Substitutions in a minibinder against a CdiI immunity protein

The target was a CdiI immunity protein domain-containing protein from Microbacterium.

Target sequence: MTSDAVLSDAVFRYVGLDVSPLPGRHPERIQSSEERAEVEGIIARLDAVEPDETADDLFDWAEREVDRLLATGPDLNAQAREALVSLLSFTWR

Starting minibinder: MDEIRAHVRELADGFGRPLPNFRRAMEILFSRLVALGYDEADSREVVDEAIAEYEPIDRARRAARAA

The predicted pose of the binder on its target:
């Protein structure tokens, strides 16, 4: 079982904001296959989100969608949450 | 400086989706560059150049949609 702190670190490493100013997708940076599968499950749900063209701000929209996703999932720390927001907003910029 | 320009170009190249916020995206990039240890003055300069280049284009796109 992966703890919220361990999962949060894995999300952050997957996105890569510890080594790059821009978000990315780095499954190879997660050594545990269990952690990688959990993170990739989160990312798959993020990838299913489509942009709401009526939203007034890309980043406000991305934040709302990530919060909605996490409401039914693990309790990620602020750093991991922001990594997901960055990845979603970067994808649909 | 070359790395900073590469990051700015990568961000800018994909920009143009219907949720425009180019300036905010570039300011966030600036903050992350400084946090990762890039030179602040160089980062500010390159980011400001990108904002100056792209902001008129983004403004025109938003004005066209509002019409």
């Amino acid at each position: 079982m992966t703890s919220d702190a361990v999962l949060s670190d894995a999300v952050f490493r997957y996105v890569g904001l510890d080594v790059s100013p821009l978000p990315g997708r780095h499954p190879e940076r997660i050594q545990s296959s269990e952690e990688r599968a959990e993170v990739e499950g989160i990312i798959a749900r993020l990838d299913a989100v489509e942009p709401d063209e009526t939203a007034d701000d890309l980043f406000d929209w991305a934040e709302r969608e990530v919060d909605r996703l996490l409401a039914t999932g693990p309790d990620l720390n602020a750093q991991a949450r922001e990594a997901l927001v960055s990845l979603l907003s970067f994808t649909w910029r | 400086m070359d790395e900073i320009r590469a990051h700015v170009r990568e961000l800018a190249d994909g920009f143009g989706r219907p949720l425009p916020n180019f300036r905010r995206a570039m300011e966030i990039l600036f903050s992350r560059l400084v946090a990762l240890g890039y030179d602040e003055a160089d980062s500010r300069e390159v980011v400001d150049e990108a904002i100056a280049e792209y902001e008129p284009i983004d403004r025109a796109r938003r004005a066209a949609r509002a019409a």

All structures and binding effects here were predicted by computation, and none was measured.

The first variant carried F15Y, and with that substitution the binder was predicted to bind the target worse. F15, in a binder loop, had rested against R93, the target's last residue. Tyrosine only adds a hydroxyl, so perhaps the tip of the ring had little tolerance for extra bulk or polarity, but the variant's placement was too uncertain to tell.

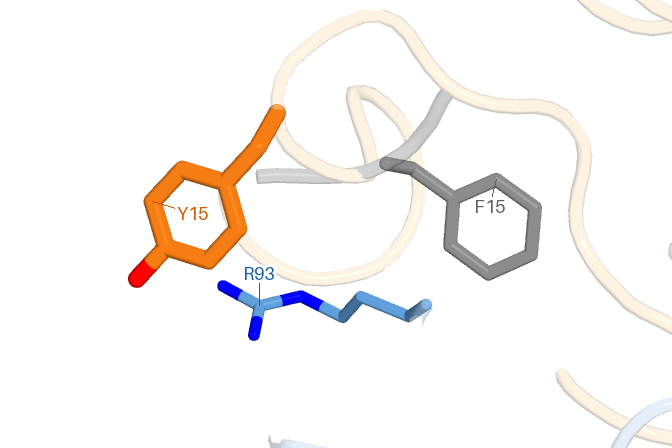
F15Y laid onto the earlier pose beside target R93, with the old side chain gray, the new one orange and the target blue. In every panel, a dashed line is a polar contact in that particular model; the text goes by what most predictions agree on, which may be fewer bonds.

The E10R/R32Y variant's predicted binding fell far short of the starting design's. E10, on the binder's first helix, had touched target L22. R32, on the second, had lain against target L17 and P21 and hydrogen-bonded to S86 and the P21 backbone. A rigid tyrosine would struggle to copy those bonds, although no reliable structure emerged and the charge reversal may have contributed.

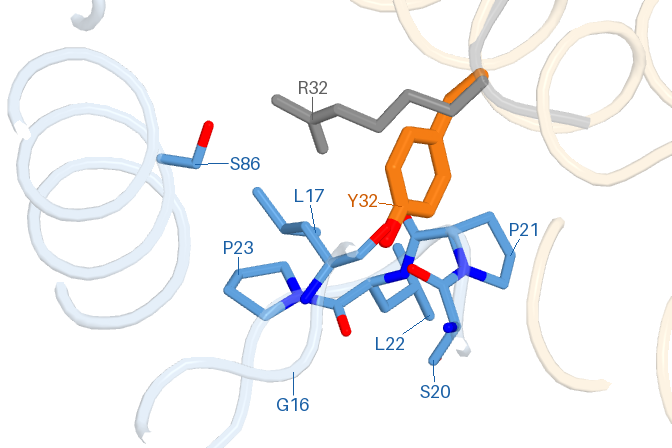
R32Y overlaid on the earlier pose, near target L17, P21 and S86.

Given A25S, predicted binding dropped. The alanine, on the binder's second helix, had sat against target F59. The new contacts were uncertain, but a hydroxyl beside that nonpolar ring would plausibly give up water without finding a replacement partner.

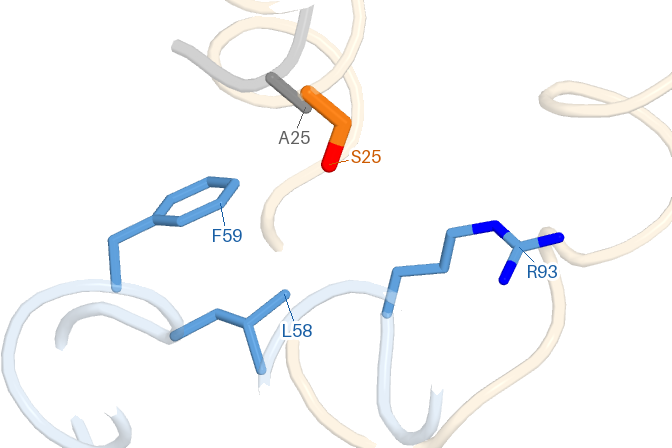
A25S with target L58, F59 and R93.

If the binder was given E10K/L33A, it was expected to bind worse. Besides touching target L22, E10 had used its backbone to hydrogen-bond to target R93, while L33 on the second helix had met target P21. Alanine would cover less of that proline, but without a dependable complex this pair could not show what the shortening alone cost.

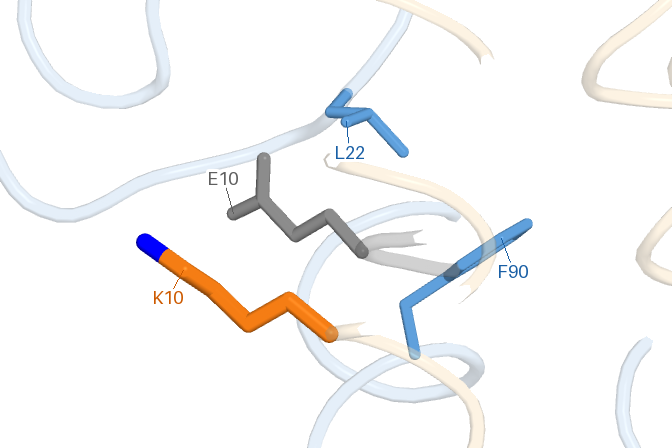
E10K with target L22 and F90.

In the predictions, F15D/L36Q underperformed the starting design by a wide margin. Binder L36, on the second helix, had covered target V19, S20 and P21, and F15 had lain against target R93. Making both side chains polar probably weakened two separate patches of packing, though the variant could not be placed with confidence.

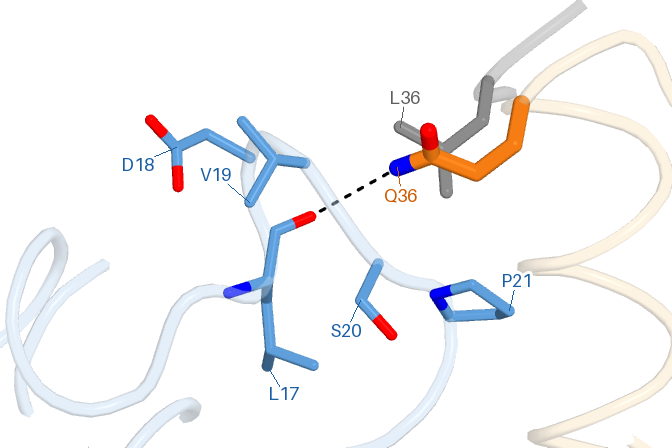
L36Q beside the target loop from L17 to P21.

With L29S/R32E, both on the binder's second helix, computed binding dropped steeply. L29 had met target P21 and L22, next to the hydrogen bonds made by binder R32. No trustworthy arrangement was found. Serine offers little nonpolar surface, and glutamate cannot donate a hydrogen bond to a backbone carbonyl as arginine can, so either could have hurt.

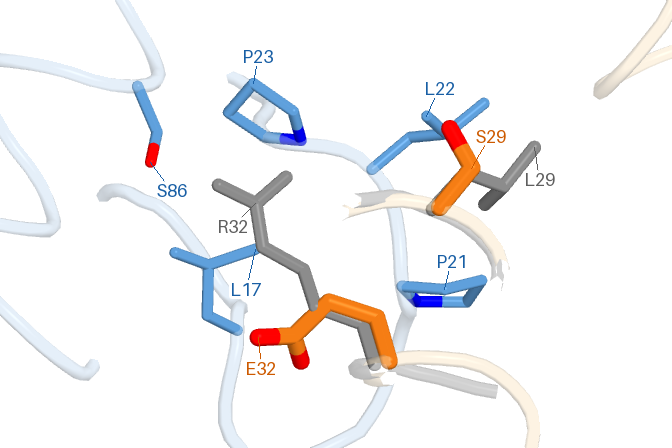
L29S/R32E overlaid on the earlier pose, with target L17, P21, L22 and S86.

With E10K alone, the binder was predicted to bind worse, so the earlier E10K/L33A loss had not required the alanine. Lysine keeps the backbone atoms that had bonded to target R93, and the old contacts therefore did not explain the result. Charge reversal might have disturbed the local electrostatics, but the new geometry remained unsettled.

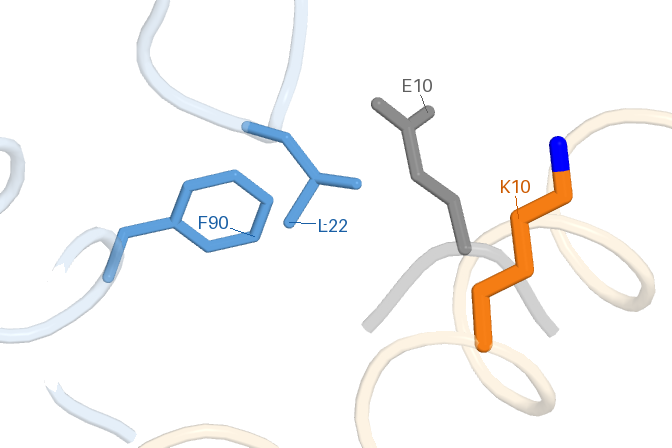
E10K overlaid on the earlier pose, near target L22 and F90.

The E10F/L19V variant's modelled binding lagged far behind the starting design's. L19, early in the binder's second helix, had reached target A55, L58 and W61. Valine is shorter and less comfortable in a helix, while phenylalanine put a bulky ring where glutamate had met target L22. With no credible pose, their effects could not be separated.

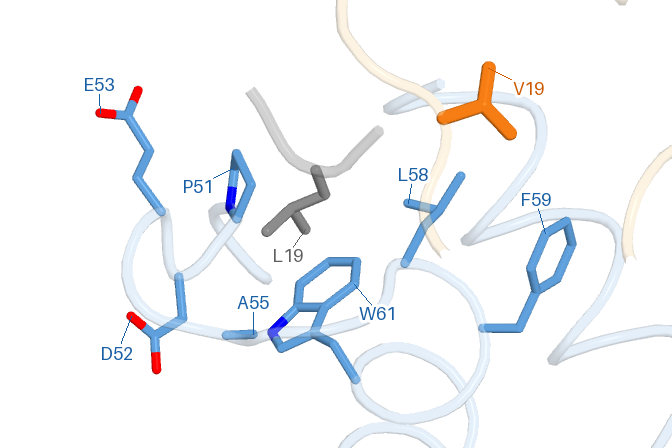
L19V overlaid on the earlier pose, with target A55, L58 and W61.

Given H7Y/L36I, predicted binding fell sharply. H7 on the binder's first helix and L36 on its second had both touched target P21. Isoleucine is as nonpolar as leucine but branches closer to the backbone, so shape may have mattered at position 36. That was only an inference, since two residues changed and the bound arrangement was unclear.

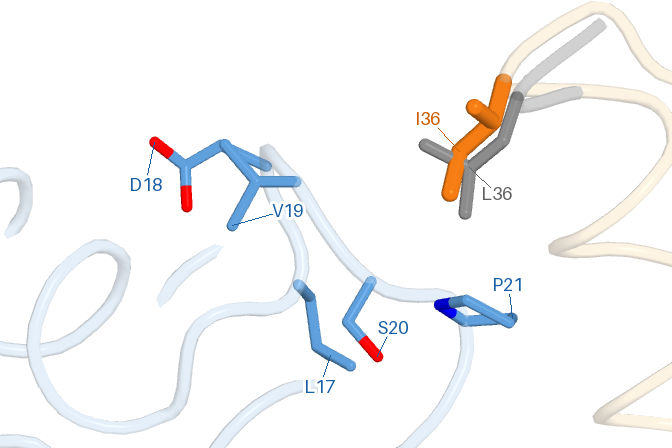
L36I with target V19, S20 and P21.

If the binder received just L36A, it was expected to bind far worse. Although this complex was also uncertain, the single substitution isolated the leucine. A methyl group probably could not span target V19, S20 and P21 as the longer side chain had. The starting sequence remained the best design so far.

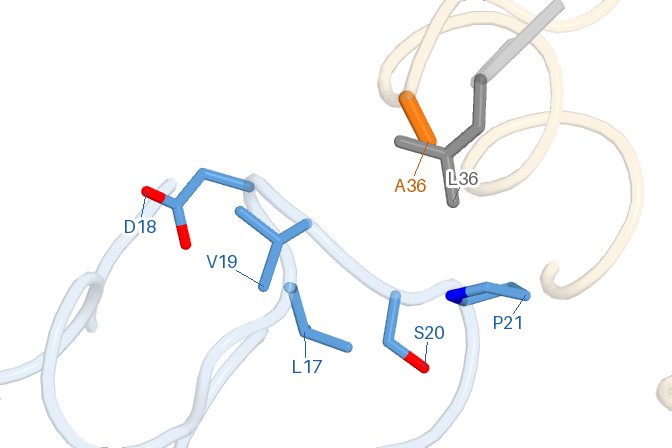
L36A beside target residues L17 through P21.

The G14W/N21K variant greatly underperformed the best design so far in computed binding. G14 in the binder loop had only grazed target R93, while N21 on the second helix had hydrogen-bonded to target D57 and touched F59. Tryptophan might have strained the loop, and lysine might have overshot the asparagine's partner despite its complementary charge. No firm structure was available to check either idea.

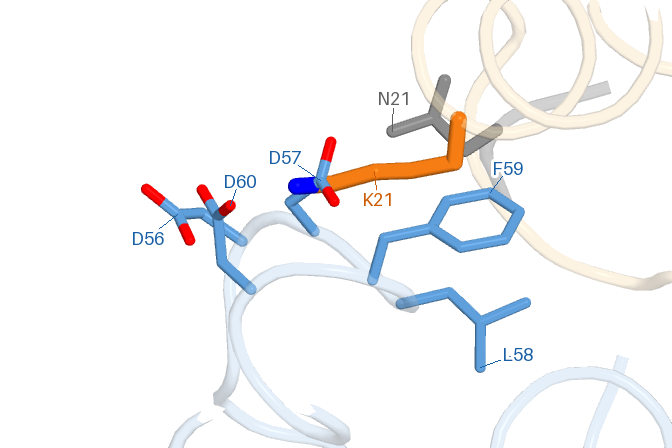
N21K overlaid on the earlier pose, beside target D56 through D60.

With L11W/G16W, predicted binding dropped. On the binder's first helix, W11 still touched target L22 and F90, but the backbone bonds from positions 10 and 11 to target R93 disappeared. In the loop, W16 bonded to the R93 backbone in place of glycine's backbone-to-backbone link, and binder G14 gained a bond to R93. Binder L19 also lost target A55, and N21 lost target F59. The two large rings seemed to have shifted the fit.

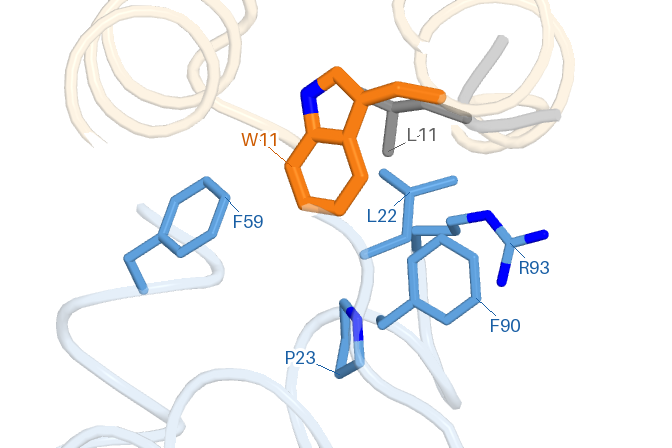
L11W with target L22, F90 and R93.

Given G16Q, the binder was predicted to bind the target far better. Glutamine kept the backbone-to-backbone hydrogen bond with target R93, and the differences appeared nearby. Binder R17 gained packing against target L58 and gave up packing against W92, binder N21 bonded to the L58 backbone, and binder L19 left target A55 and L58. Being less flexible than glycine, glutamine may have settled the loop into a useful shape without tryptophan's bulk. G16Q was carried forward.

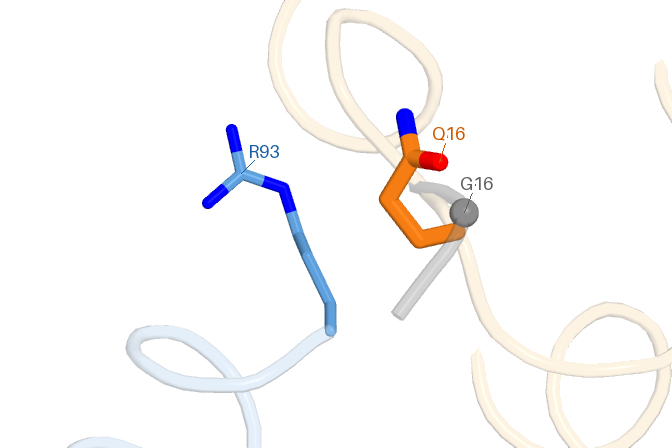
G16Q with target R93.

The H7Y/R9N variant's predicted binding outperformed that of the best design so far. On the first helix, histidine had touched only target P21, whereas tyrosine reached both P21 and L22. Position 9 made no lasting target contact before or after. A broader ring over that nonpolar patch was a plausible explanation, though neither substitution was tested alone. The result also cast suspicion on isoleucine in the earlier H7Y/L36I pair. Both new substitutions were kept alongside G16Q.

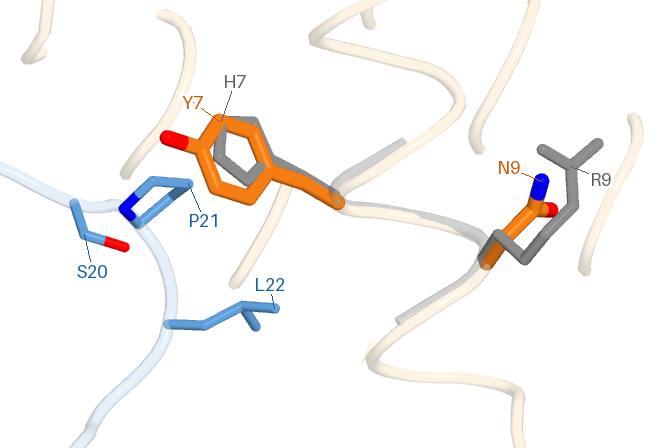
H7Y/R9N with target S20, P21 and L22.

Given Y7H/Q16G, computed binding dropped heavily. These reversions left only R9N in place. Histidine touched target P21 but no longer L22, glycine held no stable target contact, and binder R17 lost its bonds to the backbones of target D52 and R93. This fitted the idea that glutamine helped organize the neighboring loop, although both reversions may have shared in the loss.

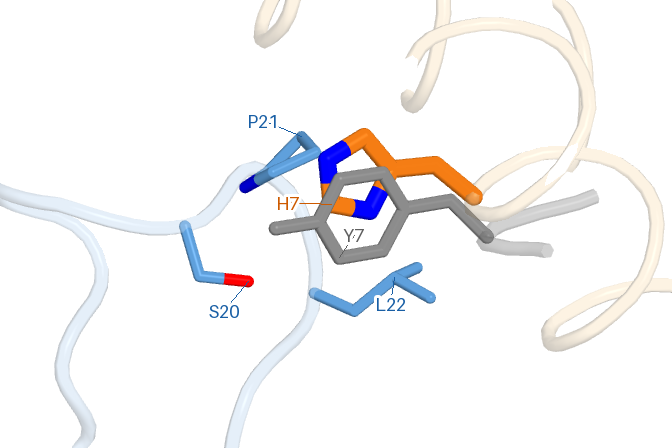
Y7H with target S20, P21 and L22.

If the best design so far was given F15Q, it was expected to bind far worse. Glutamine still lay against target R93, and binder N21 gained contact with target F59. But binder R17 lost its packing against R93 and its bonds to the backbones of target D52 and R93. The phenyl ring had apparently helped to position the rest of the loop.

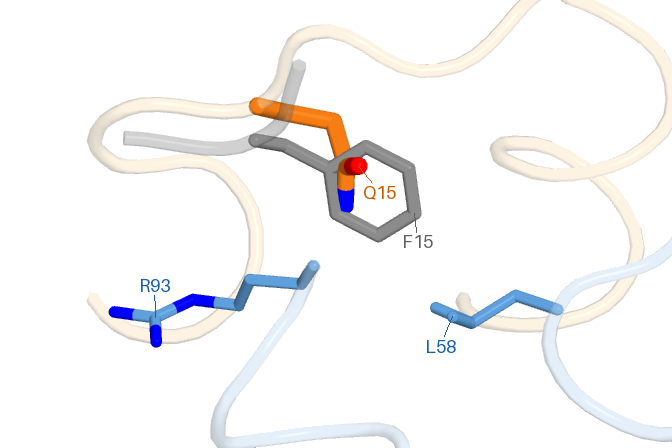
F15Q with target L58 and R93.

The F15M variant's modelled binding fell far below that of the best design so far. Methionine kept contact with target R93, yet binder Q16 and R17 both lost their backbone bonds to it, and R17 lost its bond to target D52. Nonpolar character alone seemed insufficient. Taken with the tyrosine and glutamine variants, this suggested a need for phenylalanine's flat, unsubstituted ring.

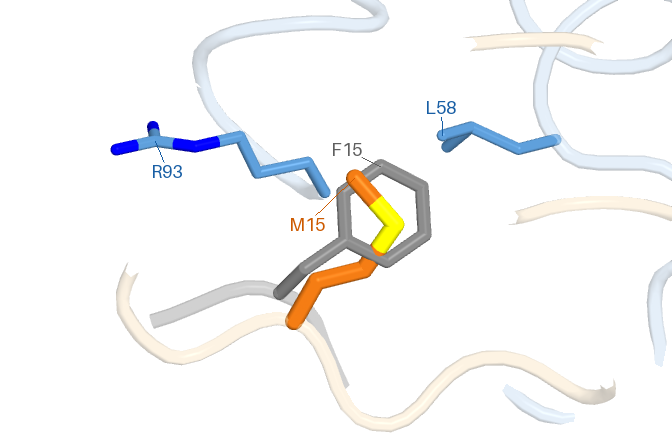
F15M with target L58 and R93.

Given D13E/F15M, predicted binding fell a long way. In the binder loop, D13 had bonded through its backbone to target R93, and now neither E13 nor M15 kept a consistent hold on the target. Binder R17 lost its backbone bond to R93, and N21 its packing against target L58. The longer acid did not rescue methionine, but its own effect was unclear because F15M alone had been so costly.

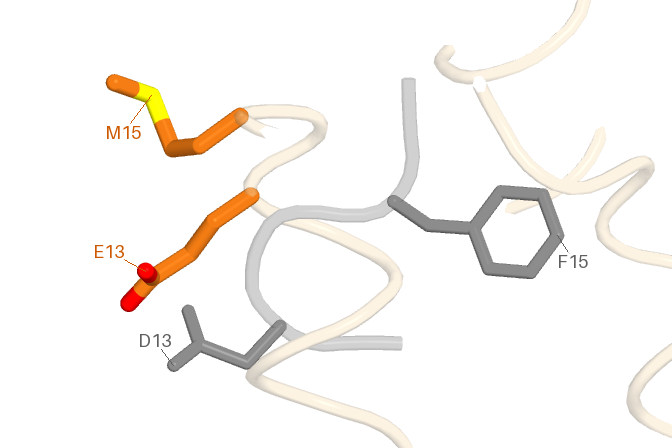
D13E/F15M with the old binder laid onto the new pose and no target residue near enough to draw.

With N21G, the binder was predicted to bind worse. Asparagine had rested against target L58 and bonded to its backbone, whereas glycine made a backbone bond to target D56. Binder R17, P18 and R24 picked up contacts with target A55, D56 and D57 respectively, but binder A25 lost target F59 and L36 lost target V19. Glycine may have loosened the second helix and let it shift away from useful nonpolar packing. The substitution was not kept.

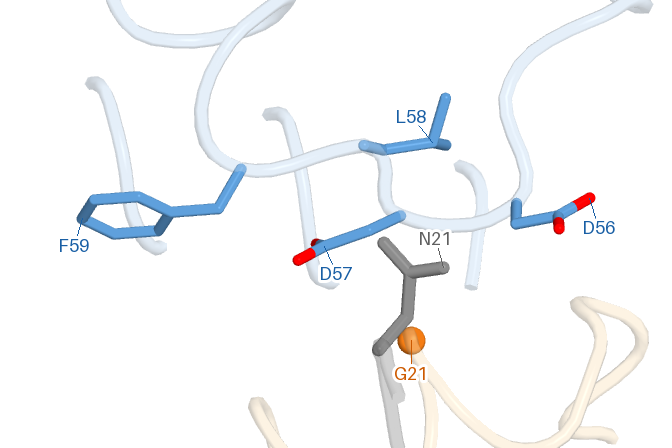
N21G with target D56, D57, L58 and F59.

The best design overall was H7Y/R9N/G16Q. It had a confidently modelled interface and was predicted to bind far better than the starting design.

Final sequence: MDEIRAYVNELADGFQRPLPNFRRAMEILFSRLVALGYDEADSREVVDEAIAEYEPIDRARRAARAA

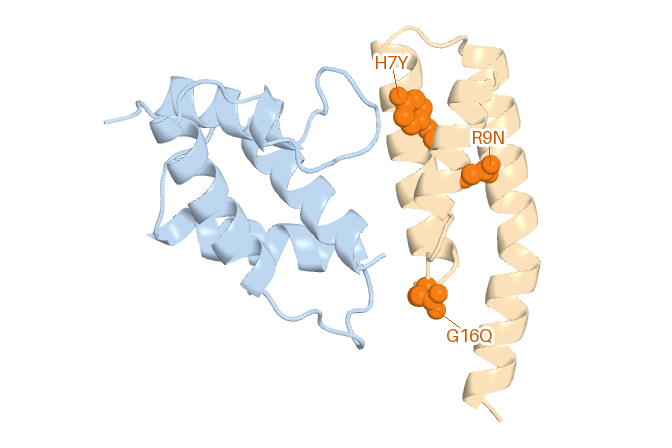
The whole final complex, with the target pale blue, the binder pale orange and the H7Y/R9N/G16Q side chains as orange spheres.

So what did this target want from a binder? Around the target loop from V19 to L22, the predictions favored broad, well-fitted nonpolar cover from binder Y7, L11, L29, L33 and L36. The evidence was clearest for leucine at 36, while tyrosine at 7 was favored in company with R9N. Binder R32 added hydrogen bonds to target P21 and S86. Around target L58 and F59, the favored design kept asparagine at 21, a small nonpolar alanine at 25, and I28, with R24 forming salt bridges to target D57 and D60. Positions 24 and 28 were never varied.

At target R93, the predictions favored a binder loop shaped to offer backbone hydrogen bonds, with phenylalanine at 15, glutamine at 16 and the unvaried R17 beside them. They argued against replacing F15, shortening L36, or putting lysine at 10, glycine at 21 or serine at 25. Keeping a residue's own contact was often not enough for predicted binding when its neighbors lost theirs.